# Substitutions in a minibinder against a Tll0287-like domain-containing protein

The binder covered a largely helical surface of a Tll0287-like domain-containing protein from Rhodobacterales. Aliphatic side chains from the target's helices and aromatic ones from a strand and the C-terminal tail formed a hydrophobic patch, bordered by charged and polar residues. The starting design, a three-helix minibinder of 71 residues, met this surface with its first two helices and the loop between them.

Target sequence: MMKITLVGLFGSLMIYLFATAPDALPDQTAATAGKCNFEVEALFDGVNAINDVARSIYTKRIVGAGGKVGLKFGEDWQEPGVEKGPLPALFLRLTAARLEAKPPRLGLYLGSDAPINKSNLFSDAQLVSFEQVKASRAPVFLTSAKGSHIGMYPDVAGVAPCVDCHNDHVDSPKTDWKLGDVMGATTWTYPAATVSADDYVAVIEAMFESVAEAYQLYLDKAAGFADPVSQAENWPGSGVRVLPDKAMFMTEVRTQAAPVLIDALLPAGSEKKDEVSPCVF

Starting binder sequence: MTKAEAILERLRRALDAAEASGFDAETNDRMFRLLFQGAVEMLEMGNFSDEEARELKDIAERFGDLLEARR

Predicted complex (target, then binder):
Amino acid sequence: MMKITLVGLFGSLMIYLFATAPDALPDQTAATAGKCNFEVEALFDGVNAINDVARSIYTKRIVGAGGKVGLKFGEDWQEPGVEKGPLPALFLRLTAARLEAKPPRLGLYLGSDAPINKSNLFSDAQLVSFEQVKASRAPVFLTSAKGSHIGMYPDVAGVAPCVDCHNDHVDSPKTDWKLGDVMGATTWTYPAATVSADDYVAVIEAMFESVAEAYQLYLDKAAGFADPVSQAENWPGSGVRVLPDKAMFMTEVRTQAAPVLIDALLPAGSEKKDEVSPCVF
Amino acid sequence: MTKAEAILERLRRALDAAEASGFDAETNDRMFRLLFQGAVEMLEMGNFSDEEARELKDIAERFGDLLEARR
């Protein structure tokens, strides 16, 4: 009885598996040509390119140009009654908070080995990687002990006001900054070595949306100023207290990001020019 | 190289990559819309010459043809 039952069950299972077994798993490299994976480094290059563009536009066109027409920016910008906007680093922290809340969740951290605000100090483990970033002046990619993938990108001092602020600040641990110094790093984290094309696009869309939402928070604050600031399509208005509305700001971001995003996906003069990657684009 | 020339050169490469790829129409559409947004804004701002605007339109039409062929 037991040996008959076992043999009968095994024979029925084999027939069932042959009759109902799914087809052999498709070859992911050939059979999924319409659905491709990117290396996570390509994702980091893409979001970092957008971040650099957004940072540059905000720093130069919002803070720089805004300052010339009497707009103010500071660490206390969110205090009630304070008529200021976020400093560039705070704008990017707002962006990071929005981005980390959006699926698929990408981590973003802005750190330094000599920050004015100690909450921006790299951990001892991060400092090891940051020393490599400073030495090479190129991104460093690594995997954490917990399996998260990390891309650390140099934050280069690009404008004199940033250098001067760090050199002159009473709480700054380093006061000999120069233009072109690596003042810190932008750090991206993702839980996997590869990213599907759908997830790549979703993260890039989430990055643009997060930038837009971070800027809208400033616009909402500025809308309440007793000393009024217009929000208009005619930005920049010569000698006028005006900010671009969200749509105009994002037009500048998208316009400047497009070529650098394409370069992140499709490096110009690709090292593999003589072959087309099945997951290119 | 101007911004207009830079973006057109890159969009040509993106179209060539899409034509060579096996991506389905939905994937290509999402990715190309994402990359094309900046060029559309530049066109509306008048940042393309007449010749460059015609090339941009040609690239967009060829991408649309690619999407239709893969449906």

Every structure and effect reported here was computationally predicted, not measured. Each design was built on the current lead, initially the starting sequence, and compared with it. All substitutions were in the binder.

## Leu11Met

With Leu11Met in helix 1, the design was expected to be a weaker binder, and leucine was retained. Leu11 had rested against the target's Ile262. The variant could not be placed reliably on the target, so its contacts were unknown, although a branched leucine may fit this spot better than a longer, more flexible methionine.

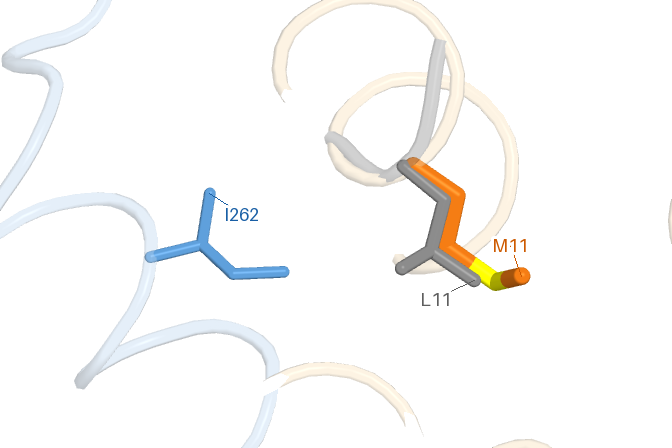
Leu11Met, with the variant laid onto the earlier pose, showing the old side chain in gray, the new one in orange and target Ile262 in blue. These views use one predicted model apiece and draw its polar contacts as dashes; only those that persist from model to model count as bonds in the text.

## Glu41Asp

Glu41Asp in helix 2 was expected to give a stronger binder, and this design became the current lead. Glutamate had touched and hydrogen-bonded to the target's Thr251. Aspartate, one methylene shorter, instead formed a salt bridge with the target's Arg254, which lost its hydrogen bond to binder Gln37. The shorter side chain probably positioned its charge better for the arginine, outweighing the lost hydrogen bonds.

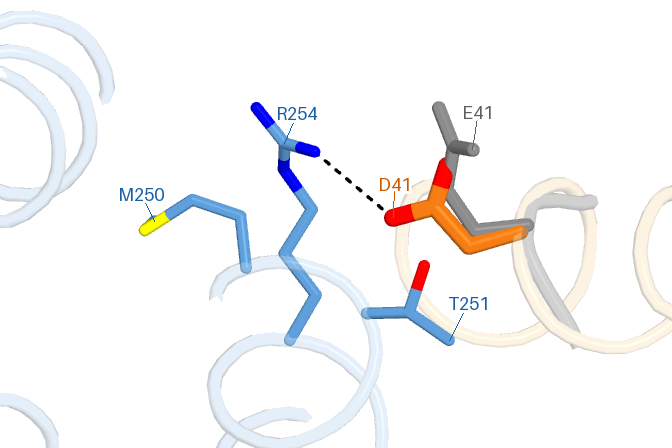
Glu41Asp, with the old binder laid onto the new pose, beside target Met250, Thr251 and Arg254.

## Gly38Asn

The design carrying Gly38Asn in helix 2 was expected to be a far weaker binder and was dropped. Gly38 had only grazed the target's Arg254, Thr255 and Ala258, and no dependable pose emerged for the variant. The two helices may approach too closely here to leave room for an asparagine side chain.

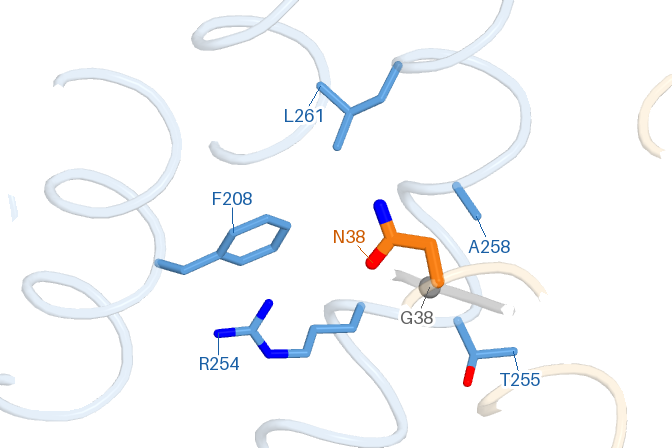
Gly38Asn with target Phe208, Arg254, Thr255, Ala258 and Leu261.

## Lys57Val

Lys57Val in helix 3 left expected binding about the same and was not kept. Neither residue contacted the target consistently in this comparison. Binder Arg10 and Arg13 gained contacts elsewhere, but these brought no evident benefit.

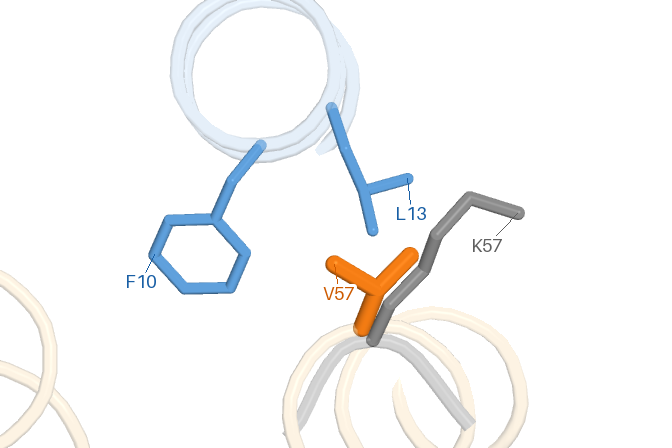
Lys57Val with target Phe10 and Leu13.

## Leu35Met

A stronger binder was expected from Leu35Met in helix 2, and the substitution was carried forward. Leucine had lain against the target's Leu261, Ile262, Leu265 and Phe281. Methionine kept the last three and reached Leu266 in place of Leu261. The binder also shifted: its Arg10 gained a hydrogen bond to the backbone of target Pro259 and packing against Asp263, while its Arg13 met Leu266. Methionine's reach and flexibility may suit this broad hydrophobic patch, though the new pose could also have contributed.

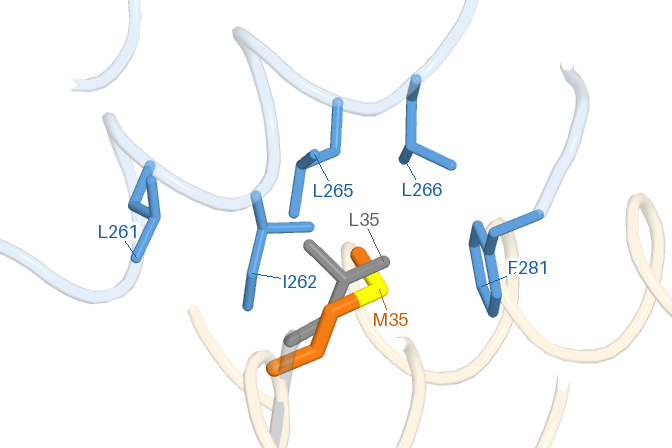
Leu35Met with target Leu261, Ile262, Leu265, Leu266 and Phe281.

## Thr27Met

After Thr27Met in helix 2, the design was expected to bind about as well as the current lead, which stayed in place. Threonine had only brushed the target's Ala197, whereas methionine lay against Cys36, Phe38, Ala197 and Phe281. Binder Ala18 and Met31 also gained hydrophobic contacts, while Arg30 lost its packing against target Asp198. The contacts did not explain why the added packing brought no advantage.

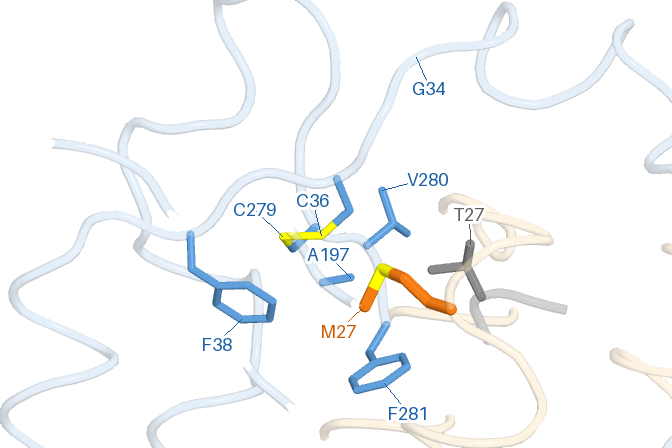
Thr27Met with target Gly34, Cys36, Phe38, Ala197, Cys279, Val280 and Phe281.

## Asp41His

Asp41His in helix 2 was expected to make a much weaker binder, so aspartate stayed. In the current lead, Asp41 touched the target's Thr251 and formed a salt bridge with Arg254. Histidine lay against the arginine but offered no negative charge, which probably accounted for much of the decline. Binder Gln37 regained its hydrogen bond to Arg254, and binder Asp24 formed a salt bridge with target Lys35, but these did not compensate.

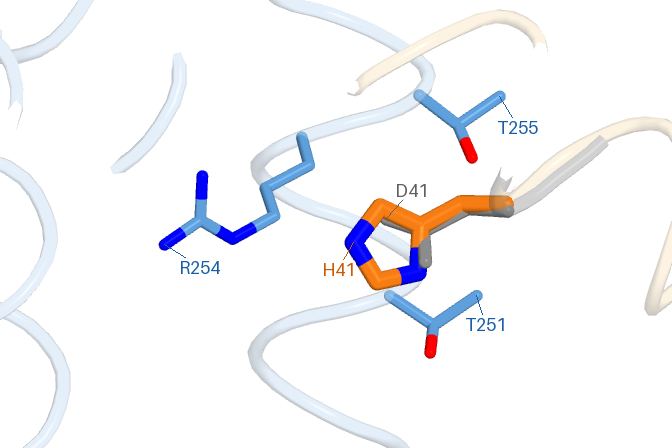
Asp41His with target Thr251, Arg254 and Thr255.

## Ala14Leu

The design with Ala14Leu in helix 1 was expected to be a stronger binder and replaced the current lead. Alanine had contacted only the target's Phe281, whereas leucine spanned Phe281 and Leu266, plausibly filling space at the edge of the hydrophobic patch.

The pose moved as well. Among other changes, binder Arg13 gained a hydrogen bond to the backbone of target Leu266, and binder Arg30 a salt bridge with target Glu205. Binder Arg10 lost its hydrogen bond to Pro259, and binder Met31 its contact with Leu265.

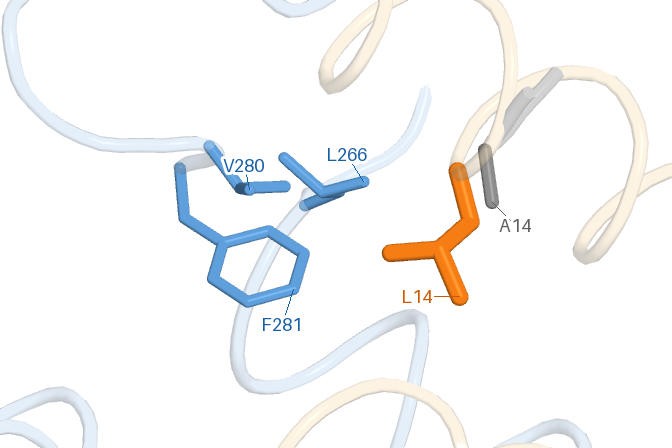
Ala14Leu with target Leu266, Val280 and Phe281.

## Glu61Phe

A weaker binder was expected from Glu61Phe in helix 3, and it was set aside. Neither side chain made a lasting contact with the target. Elsewhere, binder Met31 regained target Leu265, while binder Met35 lost a contact with target Tyr200. These small changes offered no clear explanation, although replacing a presumably exposed charge with an aromatic ring may have been unfavorable for the binder itself.

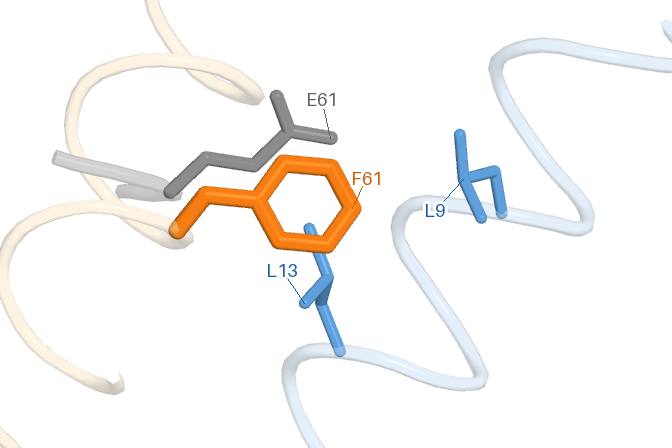
Glu61Phe with target Leu9 and Leu13.

## Ser21Phe

Ser21Phe, in the loop after helix 1, was expected to weaken binding and was not adopted. Serine had scarcely reached the target's Ser277, while phenylalanine lay along Val276, Ser277 and Pro278 of the tail. The binder shifted, separating its Met35 from target Tyr200 and Leu265, and its Met45 from target Thr251. The ring appeared to gain peripheral contacts at the expense of more central ones.

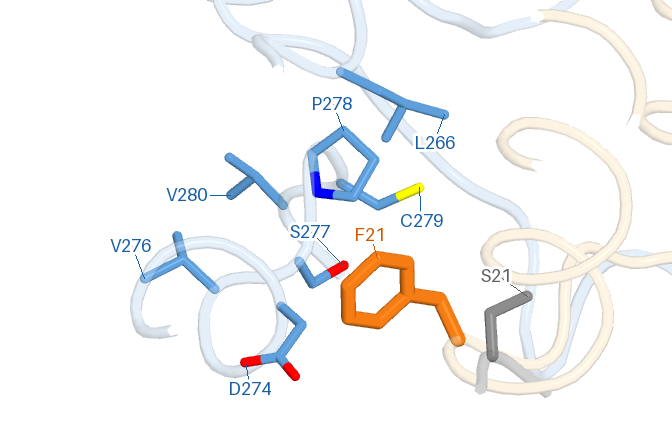
Ser21Phe with target Leu266 and tail residues including Val276, Ser277 and Pro278.

## Phe36Tyr

With Phe36Tyr in helix 2, the design was expected to be a far weaker binder, and phenylalanine was retained. Neither ring held a steady target contact in this comparison, yet the pose changed. Binder Ile7 lost its packing against target Ala258, and binder Arg10 moved its packing from Pro259 and Asp263 to Leu266. Binder Asp41 and Met42 gained contacts. The added hydroxyl may have disturbed how the binder's own helices fit together, but the interface contacts did not establish a cause.

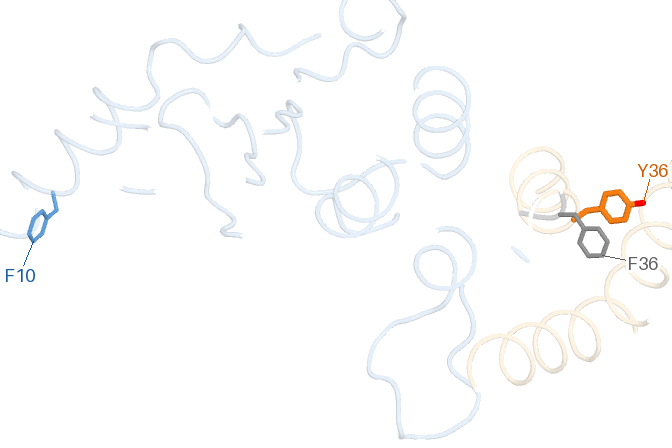
Phe36Tyr with target Phe10.

## Asp41Thr

Asp41Thr in helix 2 gave a design expected to be a weaker binder, leaving the current lead unchanged. Threonine kept the contact with target Thr251 and added Thr255, but could not form the salt bridge with Arg254. Binder Gln37 again hydrogen-bonded to that arginine, while binder Arg30 and Met35 lost contacts with target Glu205 and Tyr200, respectively. Since glutamate, histidine and threonine all ranked below aspartate, the position seemed to favor a side chain that was both short and negatively charged.

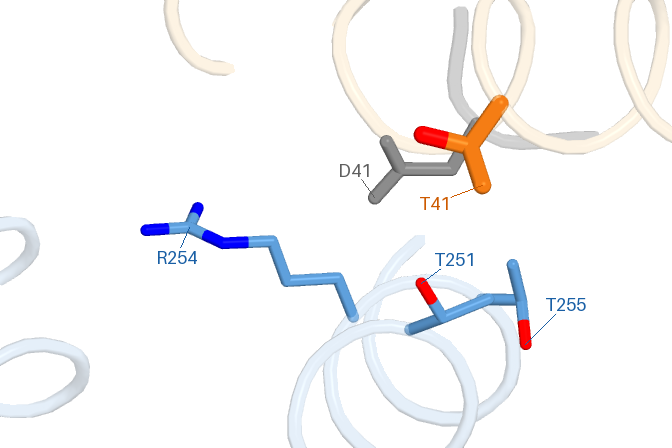
Asp41Thr with target Thr251, Arg254 and Thr255.

## Lys3Leu and Gly22Asp

Together, Lys3Leu in helix 1 and Gly22Asp in the following loop were expected to yield a stronger binder, and both were carried forward. Lys3 had made only glancing contact with the target's Gln256, whereas leucine settled against Thr255 and Pro259. Gly22 had skimmed the target's Ala33, and aspartate found no consistent partner.

As the pose shifted, binder Ala6 met target Pro259 and binder Met31 regained Leu265. The binder's Arg13 lost its hydrogen bond to Leu266, its Ala17 left that residue, and its Arg30 lost the salt bridge with Glu205. Better nonpolar packing at the start of helix 1 was a plausible explanation, but neither substitution was tested alone, so neither could be given the credit.

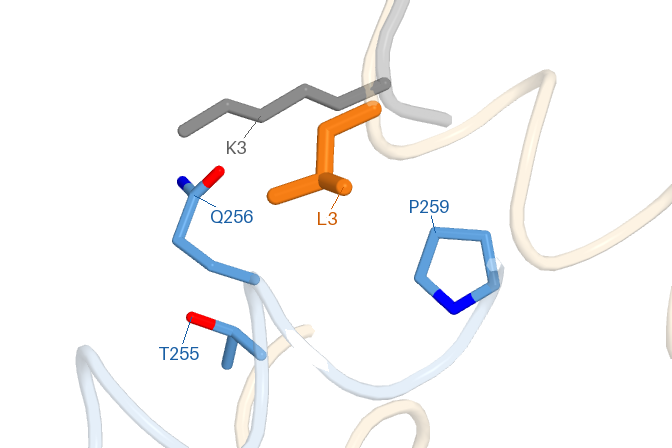
Lys3Leu with target Thr255, Gln256 and Pro259.

## Phe63Trp

Expected binding was essentially unchanged by Phe63Trp in helix 3, and the substitution was not kept. Neither aromatic side chain engaged the target steadily, consistent with a position that tolerated a larger ring without benefiting from it.

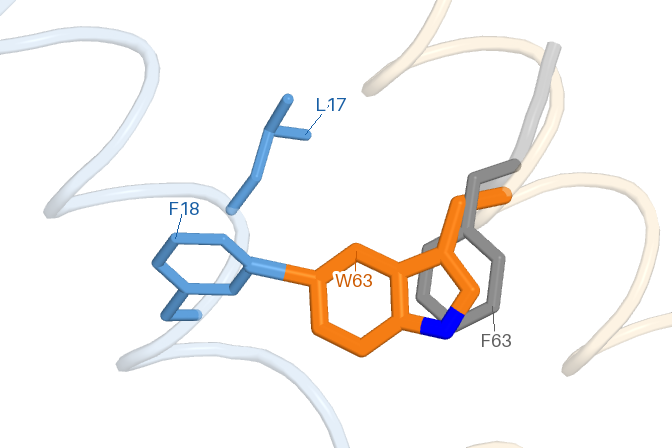
Phe63Trp with target Leu17 and Phe18.

## Lys3Leu, Ala14Leu, Gly22Asp, Leu35Met and Glu41Asp combined

The highest-ranked design carried these five substitutions. It was expected to be a far stronger binder than the starting design, and its interface was predicted with confidence.

Final binder sequence: MTLAEAILERLRRLLDAAEASDFDAETNDRMFRLMFQGAVDMLEMGNFSDEEARELKDIAERFGDLLEARR

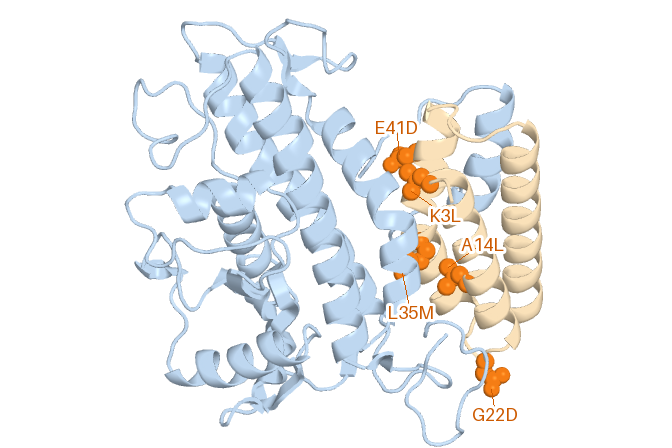
The final complex, with the target in pale blue, the binder in pale orange and the side chains that differ from the start as orange spheres.

## What the predictions favored against this target

The predictions favored a hydrophobic binder face. Leu11, Leu14, Phe23, Met31, Leu34 and Met35 covered the patch that included the target's Phe38, Tyr200, Ile262, Leu265, Leu266 and Phe281. Shape mattered: methionine outranked leucine at binder position 35, but leucine outranked methionine at 11 and alanine at 14. Leu3 extended the nonpolar face toward target Pro259, although it was assessed only together with Asp22.

At the border, the models favored complementary charges, most clearly a short acidic residue at binder position 41 opposite target Arg254. Binder Arg10 and Arg13 paired with target Asp263, and binder Arg30 with Asp198, but these arginines were never varied. The final model also laid the target's N-terminal helix against binder helices 2 and 3, including Phe36 and Lys57, although no substitution established the value of those contacts.

The predictions argued most strongly against asparagine in place of Gly38, tyrosine in place of Phe36 and histidine in place of Asp41. They also disfavored threonine at 41 and phenylalanine at 21 or 61, and offered no reward for methionine at 27. Overall, they favored well-fitted nonpolar side chains on the central patch and a well-placed charge beside it over extra bulk at the periphery.